# Fitting a nanobody to a DUF1993 domain protein

The surface this nanobody covers, on a DUF1993 domain protein from Hypocreomycetidae, combines helices, loops and short stretches of strand. It offers a mixture of oily side chains, polar groups and exposed backbone.

Target: MSYTLYDAAILHTKEALNSLSSILKKAESHANASSFPTAKLAPDMLDLSFQVHFTTDTAQKIVARTTGTEPLTLSRDECTTFEQYQARIAHVLEVVEKADRELVEKRGAEVVTIGLGPGKSADMKVRDYVQGYGIPNVFFHLTTAYAILRKEGVELGKQDYIGAFMNQYF

Starting binder: EVQLVESGGGLVQPGGSLTLSCAASGFTVGLRTMAWYRQAPGKKRELVAGILSNGRTGYMDSVKGRFTISRDNAKNSVYLQMNSLRAEDTAVYYCAAEAPEEFNVVYWGQGTLVTVSS

Predicted starting complex, target first:
Amino acid sequence: MSYTLYDAAILHTKEALNSLSSILKKAESHANASSFPTAKLAPDMLDLSFQVHFTTDTAQKIVARTTGTEPLTLSRDECTTFEQYQARIAHVLEVVEKADRELVEKRGAEVVTIGLGPGKSADMKVRDYVQGYGIPNVFFHLTTAYAILRKEGVELGKQDYIGAFMNQYF
Amino acid sequence: EVQLVESGGGLVQPGGSLTLSCAASGFTVGLRTMAWYRQAPGKKRELVAGILSNGRTGYMDSVKGRFTISRDNAKNSVYLQMNSLRAEDTAVYYCAAEAPEEFNVVYWGQGTLVTVSS
Repeated sequence: MSYTLYDAAILHTKEALNSLSSILKKAESHANASSFPTAKLAPDMLDLSFQVHFTTDTAQKIVARTTGTEPLTLSRDECTTFEQYQARIAHVLEVVEKADRELVEKRGAEVVTIGLGPGKSADMKVRDYVQGYGIPNVFFHLTTAYAILRKEGVELGKQDYIGAFMNQYF
Repeated sequence: EVQLVESGGGLVQPGGSLTLSCAASGFTVGLRTMAWYRQAPGKKRELVAGILSNGRTGYMDSVKGRFTISRDNAKNSVYLQMNSLRAEDTAVYYCAAEAPEEFNVVYWGQGTLVTVSS
């Protein structure tokens, strides 16, 4: 039985979103939760809301690029409260759940253009995008969200992060 | 607070030279991709030159060999040396910094005007 592009892209993305939902749910119950949306890991970095936005935006773009469909247009303005975080995650999970395995498996060699800043882009095969940018970027923003919340005093541990990935394999 | 302040623009004759400076505060220029963009009246803002955190540089085709981007980490500043200036180089020049965790989020300076005319 082969490990496939669907497993690498869609299943990882689904579990990353569930992990994000879990850590945010724990953070929301904290006495200082109202301050967390604007909290940052460092003064020159972006806040928790940004990390949630980019985790979810990257996730839906992985689906769009692996299925050859039009990506969602997600607004940062609609991702600034804990209620909005969970609504965003639920919305993107619906997109992830509808991804057609057969379609994803066919698109590994197709080329997509990845924006890397104003006037900058790279063309990548879909399979290379998933391995080298899309999935690493989802985990980067997810882990940064975890780190912000841990710095703010939320009692997060490894199980809060890894459970959403691991639990389906028992 | 991230801030970028450009200076060094002005009026120069064709064939002349200018050095643009960008003083940064609120972050370390050596840890990010820094770039110069320009926007002529009625045109889209376009990337002129970039310098990566590892020091690698890139230029748009029309300025290669004439413009040099550099940085001075001790002064937390980025420069654009512009030589052999042409009328088509006339534009407002903007310093730009990428956010440390996302390439598509860019901080901009206010811009400095470069006019190349007789």

Numbering runs sequentially along each chain, without an antibody scheme. Every structure, gain, loss and neutral result here is a computational estimate, not a measurement. Each trial mutates the incumbent, the best design so far.

## Glycine 26 to glutamate, phenylalanine 103 to threonine

The binder's Gly26, in CDR1, grazes target Asp44, while Phe103, in CDR3, rests against target Leu116 and Tyr133. Are these mutations likely to reinforce the interaction?

No, it is predicted to stay about the same, and the starting design remains. Thr103 trades the ring's packing for a hydrogen bond to target Leu116's backbone, and binder Phe27 joins Glu26 near target Asp44. These changes may offset one another.

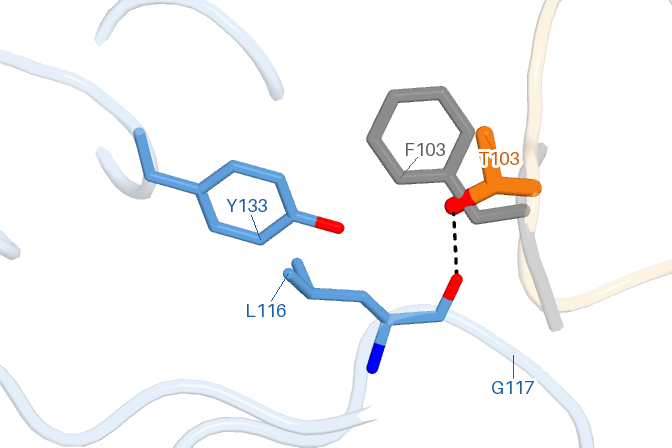
Phenylalanine 103 (gray) to threonine (orange), with target Leu116, Gly117 and Tyr133 in blue. In every panel, a dashed line is a polar contact in that particular model; a bond that most other predictions lack is treated as absent in the text.

## Alanine 99 to phenylalanine, glutamate 101 to phenylalanine

In CDR3, Ala99 brushes target Leu46. Glu101 nestles among target Met45, Leu46, Phe140 and His141, hydrogen-bonding to Gln51 and the Leu46 backbone. Is this pair bad news for binding?

Yes, very bad news in the prediction, and it is dropped. No reliable binding arrangement emerges, perhaps because the rings crowd the site and cannot replace glutamate's hydrogen bonds.

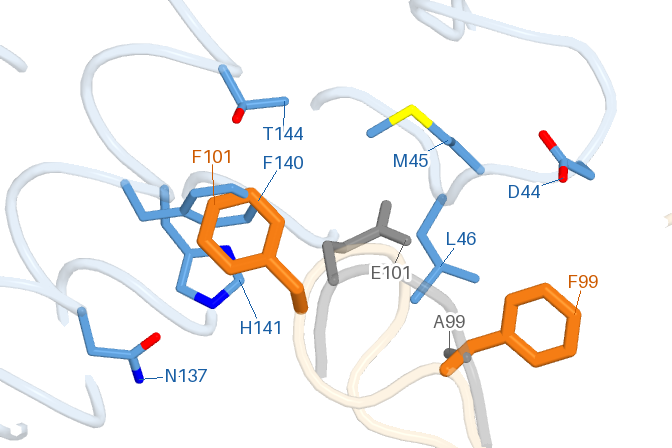
Phenylalanines 99 and 101, overlaid on the incumbent's pose near target Met45, Leu46 and Phe140.

## Arginine 32 to lysine

Arg32, in CDR1, forms a salt bridge with target Asp44 and hydrogen-bonds to its backbone. Is lysine favourable or unfavourable for binding?

Unfavourable, as modelled, so arginine stays. Lysine keeps the salt bridge, but the backbone bond passes to binder Tyr107. Arginine's broader charged group may fit better.

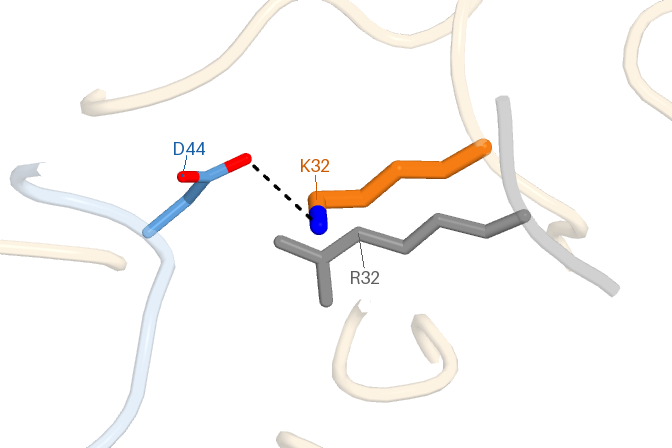
Arginine 32 to lysine, beside target Asp44.

## Valine 106 to aspartate

Val106, in CDR3, leans on Pro118 in a target loop. Does aspartate cost us anything in binding?

Yes, much predicted binding is lost, and the mutation is discarded. The binder's placement becomes uncertain, plausibly because a charge is costly to bury against proline's nonpolar ring.

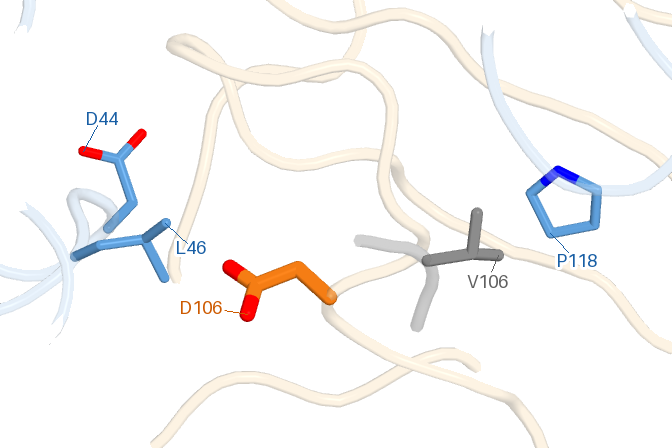
Valine 106 to aspartate, with target Asp44, Leu46 and Pro118.

## Valine 106 to phenylalanine

Val106 again starts against target Pro118. Is phenylalanine likely to reinforce the interaction?

Yes, the modelled interaction is reinforced, making this the incumbent. Phe106 keeps the proline contact, which binder Thr33 and Leu47 join and Tyr37 leaves. Leu47 releases target Lys120, and binder Val2 reaches target Asp44. Aromatic rings often pair well with proline, though the wider rearrangement may also contribute.

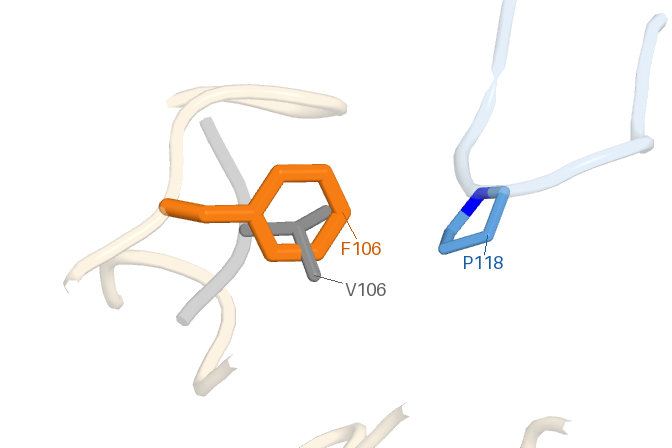
Valine 106 to phenylalanine, beside target Pro118.

## Arginine 32 to asparagine, phenylalanine 103 to proline

Binder Arg32 pairs with target Asp44, and binder Phe103 covers target Leu116 and Tyr133. Are these mutations bad news for binding?

Yes, the predicted loss is large, and neither is kept. No dependable pose appears. Removing the charge, constraining CDR3 with proline, or both could be responsible.

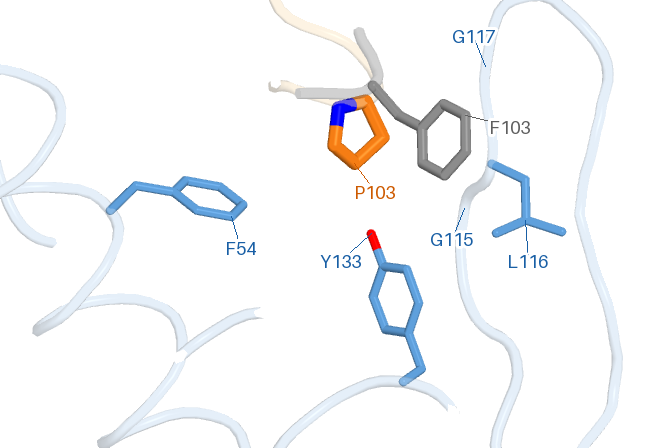
Phenylalanine 103 to proline, with target Leu116 and Tyr133.

## Leucine 52 to phenylalanine, arginine 56 to serine

In CDR2, Leu52 just reaches target Lys120, and Arg56 has no lasting contact. Is this pair favourable or unfavourable?

Favourable for predicted binding, and both carry forward. Phe52 lies against target Pro118 and Lys120, while Ser56 stays clear. The added packing is the likelier cause, but neither mutation is tested alone.

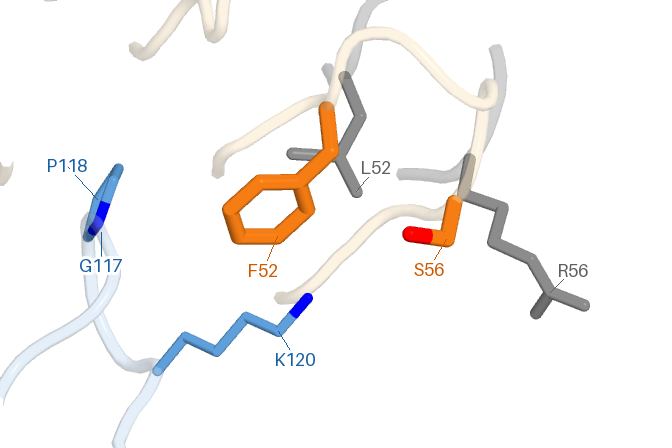
Leucine 52 to phenylalanine and arginine 56 to serine, with target Pro118 and Lys120.

## Glutamate 102 to isoleucine, valine 105 to phenylalanine, tyrosine 107 to isoleucine

In CDR3, Glu102 and Val105 touch target Phe50 and Phe54. Glu102 also hydrogen-bonds to target Tyr133, Asn137 and His141, and binder Tyr107 to the target backbone at Asp44 and Met45. Does this trio cost us anything?

Yes, computed binding falls, so the incumbent stands. Phe105 adds target Leu46 and Arg76, but Ile102 retains only packing and Ile107 disengages. Extra oily contact apparently cannot repay the missing hydrogen bonds.

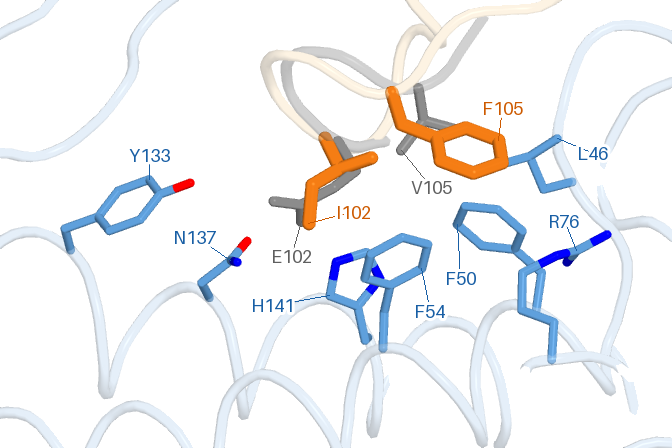
Glutamate 102 to isoleucine and valine 105 to phenylalanine, with target Phe50 and Phe54.

## Glycine 58 to valine, glutamate 101 to aspartate, phenylalanine 103 to tyrosine

Gly58, in CDR2, has no steady partner. Binder Glu101 bonds to target Leu46 and Gln51, while Phe103 meets target Leu116 and Tyr133. Is the interaction likely to be reinforced?

Yes, that is the prediction, and all three join the incumbent. Asp101 and Tyr103 preserve those contacts, Asp101's backbone gains a hydrogen bond to target His141, and Val58 skims target Pro118 and Gly119. The shorter acid may seat the loop better, although the credit cannot be divided.

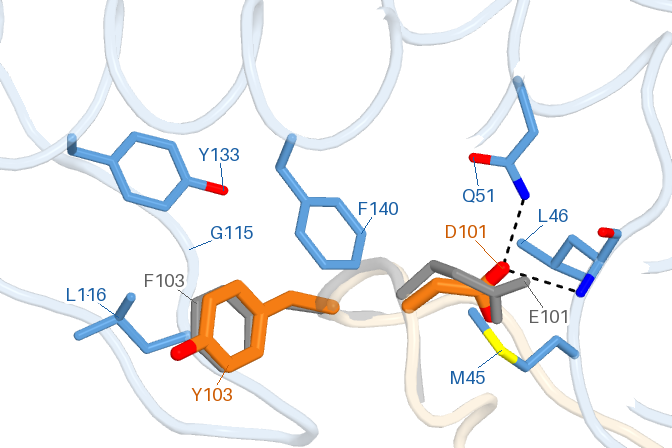
Glutamate 101 to aspartate and phenylalanine 103 to tyrosine, with target Leu46, Gln51, Leu116 and Tyr133.

## Asparagine 104 to isoleucine, tyrosine 107 to lysine

Both CDR3 residues hydrogen-bond to target backbone, Asn104 at Gly117 and Tyr107 at Asp44 and Met45. Is replacing them bad news?

Yes, expected binding drops sharply, and both are rejected. Ile104 turns to target Leu46 and Phe54, which binder Val105 vacates. Lys107 holds nothing steadily, and binder Phe106 shifts from target Pro118 to Asp44. Losing the backbone anchors seems to let the loop slip.

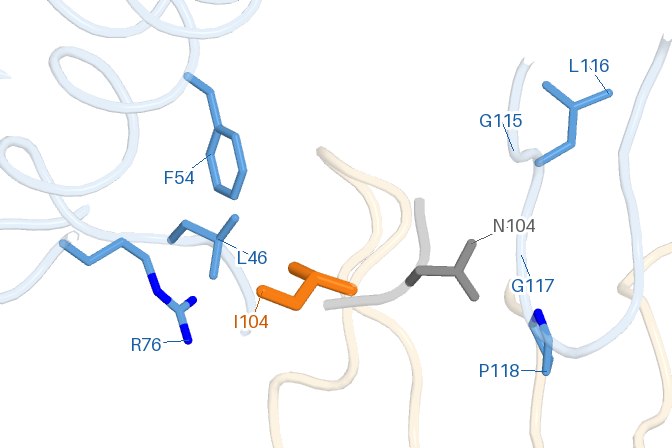
Asparagine 104 to isoleucine, with target Leu46, Phe54 and Gly117.

## Threonine 33 to tyrosine, tyrosine 103 to phenylalanine

Thr33, in CDR1, touches target Pro118, and binder Tyr103 sits against target Leu116 and Tyr133. Is this combination favourable or unfavourable?

Strongly unfavourable, as computed, so it is set aside. Both replacements keep their partners, but binder Ala35 and Phe52 lose target Pro118, and Asp101 loses its bond to target His141. Since earlier incumbents carry Phe103, crowding at position 33 is the likelier explanation.

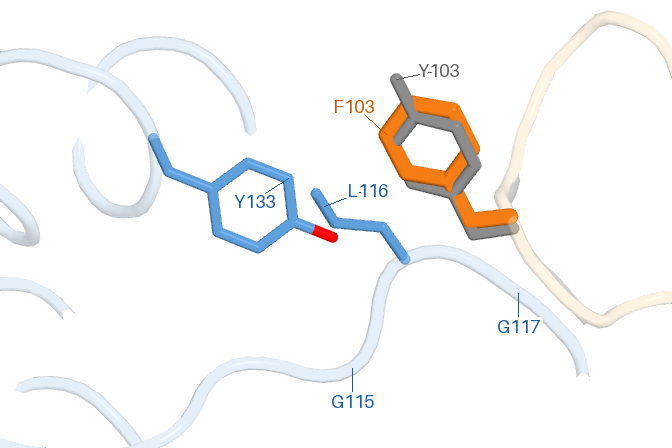
Tyrosine 103 to phenylalanine, beside target Leu116 and Tyr133.

## Alanine 99 to methionine, asparagine 104 to tyrosine

Binder Ala99 now rests on target Leu46, while Asn104 bonds to target Gly117. Do these mutations cost us binding?

Yes, a great deal in the prediction, and the incumbent holds. The variant has no convincing pose, suggesting that one or both positions lack room for bulk.

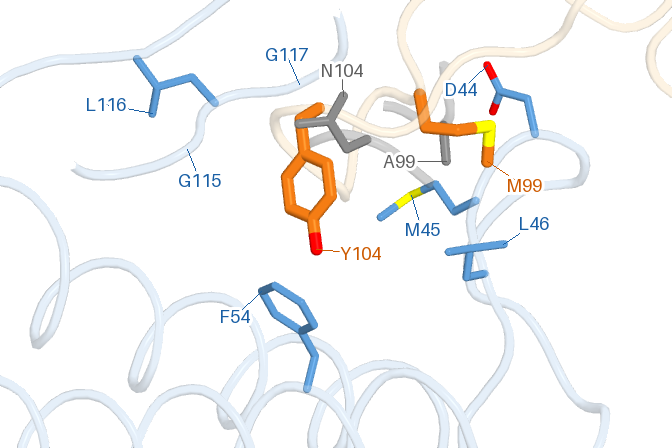
Alanine 99 to methionine and asparagine 104 to tyrosine, with target Leu46 and Gly117.

## Tyrosine 103 to proline, asparagine 104 to aspartate, phenylalanine 106 to leucine

These binder residues line target Leu116, Gly117 and Pro118 respectively, with Tyr103 also touching target Tyr133. Are the mutations likely to reinforce the interaction?

No, they are expected to undermine it and are not kept. Asp104 and Leu106 retain their partners, but Pro103 loses Tyr133. Binder Glu98 replaces Phe52 at target Pro118, and hydrogen bonds from Asp101 to target His141 and Glu102 to target Asn137 disappear. The loop may be seated less snugly.

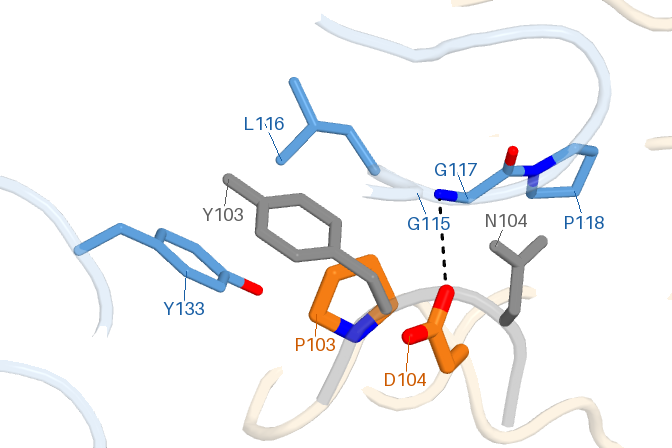
Tyrosine 103 to proline and asparagine 104 to aspartate, with target Leu116, Gly117 and Tyr133.

## Glutamate 102 to aspartate, tyrosine 103 to tryptophan, asparagine 104 to glutamine

Binder Glu102 bonds to target Asn137 and His141, Tyr103 contacts target Leu116 and Tyr133, and Asn104 bonds to target Gly117. Are these swaps bad news?

Yes, modelled binding is far weaker, and none survives. Trp103 keeps its contacts and Asp102 still touches target Phe54, but those hydrogen bonds vanish, with Gln104 only grazing target Lys61 and Tyr133. Side-chain length probably matters even when chemistry is conserved.

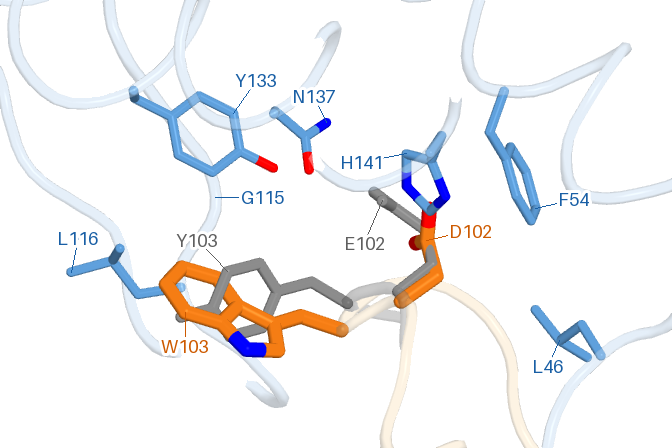
Glutamate 102 to aspartate and tyrosine 103 to tryptophan, with target Tyr133, Asn137 and His141.

## Alanine 35 to isoleucine, tyrosine 103 to tryptophan

Ala35, in CDR1, abuts target Pro118, and binder Tyr103 covers target Leu116 and Tyr133. Is enlarging both favourable or unfavourable?

Highly unfavourable for predicted binding, so the incumbent remains. Both new residues keep the same partners, and the contacts do not explain the loss.

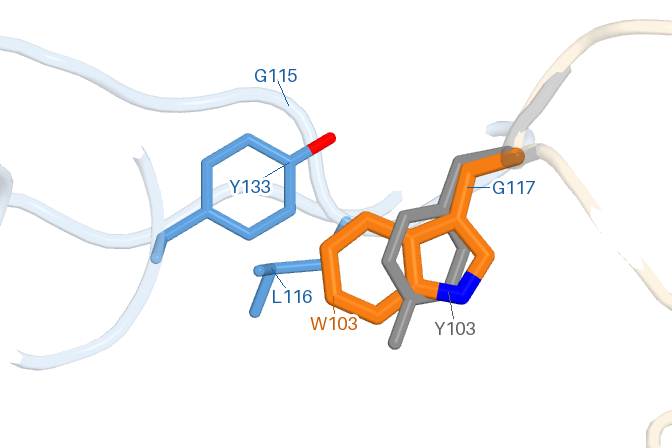
Tyrosine 103 to tryptophan, beside target Leu116 and Tyr133.

## Phenylalanine 27 to tyrosine, glutamate 98 to histidine

Phe27, in CDR1, lightly touches target Asp44, and Glu98, in CDR3, skims target Gly117 and Pro118. Does changing them cost us anything?

Yes, computed binding falls steeply, and both mutations are dropped. No trustworthy pose results. Such faint contacts hardly explain this, though the residues may support the binder's own loops.

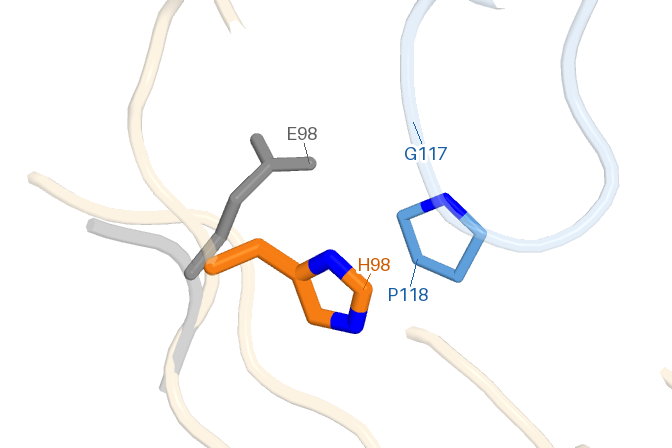
Glutamate 98 to histidine, overlaid on the incumbent's pose near target Gly117 and Pro118.

## Proline 100 to lysine, aspartate 101 to methionine, asparagine 104 to glutamate

In CDR3, Pro100 lies against target Asp44 and Met45. Asp101 bonds to target Leu46, Gln51 and His141, and Asn104 to target Gly117. Is this set likely to reinforce the interaction?

No, it is predicted to undermine it severely and is discarded. The binder cannot be placed reliably, possibly because the loop loses both proline's rigidity and its short polar anchors.

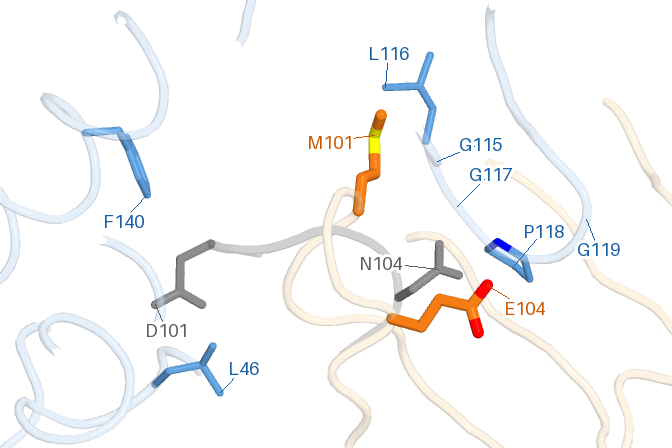
Aspartate 101 to methionine and asparagine 104 to glutamate, overlaid on the incumbent's pose near target Leu46 and Gly117.

## Glutamate 102 to tryptophan, tyrosine 103 to threonine

Binder Glu102 touches target Phe54 and bonds to Asn137 and His141, while binder Tyr103 meets target Leu116 and Tyr133. Is this pair bad news for binding?

Yes, the expected loss is large, and neither is adopted. Trp102 rests on Phe54 and His141 without hydrogen bonds, Thr103 misses Tyr133, and binder Ala35 leaves target Pro118. Threonine appears tolerated in the first trial, so suspicion falls mainly on position 102.

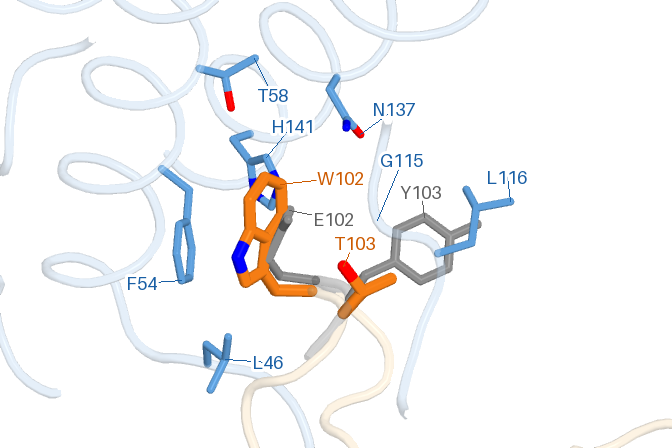
Glutamate 102 to tryptophan and tyrosine 103 to threonine, with target Phe54, Leu116 and His141.

## What this target wants from a binder

The best design overall carries Phe52, Ser56, Val58, Asp101, Tyr103 and Phe106. It is predicted to bind far better than the start, with a confidently modelled interface.

Final binder: EVQLVESGGGLVQPGGSLTLSCAASGFTVGLRTMAWYRQAPGKKRELVAGIFSNGSTVYMDSVKGRFTISRDNAKNSVYLQMNSLRAEDTAVYYCAAEAPDEYNVFYWGQGTLVTVSS

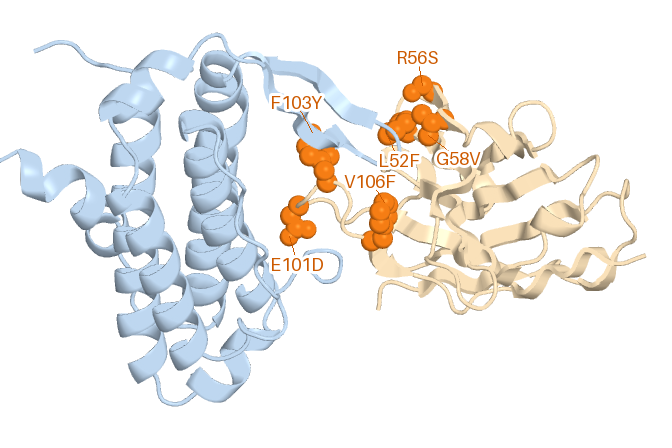
The final complex, with the target pale blue, the binder pale orange and mutated side chains as orange spheres.

The predictions favour an interface carried by CDR3, with polar side chains of suitable reach: Asp101 for target Gln51 and the Leu46 backbone, Glu102 for target Asn137 and His141, and Asn104 for the backbone of target Gly117. Binder Arg32 and Tyr107 complement the charge and backbone of target Asp44.

Around these anchors, they favour moderate aromatic rings: binder Phe52 and Phe106 on target Pro118, and binder Tyr103 on target Leu116 and Tyr133. They disfavour aspartate against that proline, oily replacements for hydrogen-bonding residues, and bulk at binder positions 33, 35 and 99, although the last two lessons rest on combined mutations.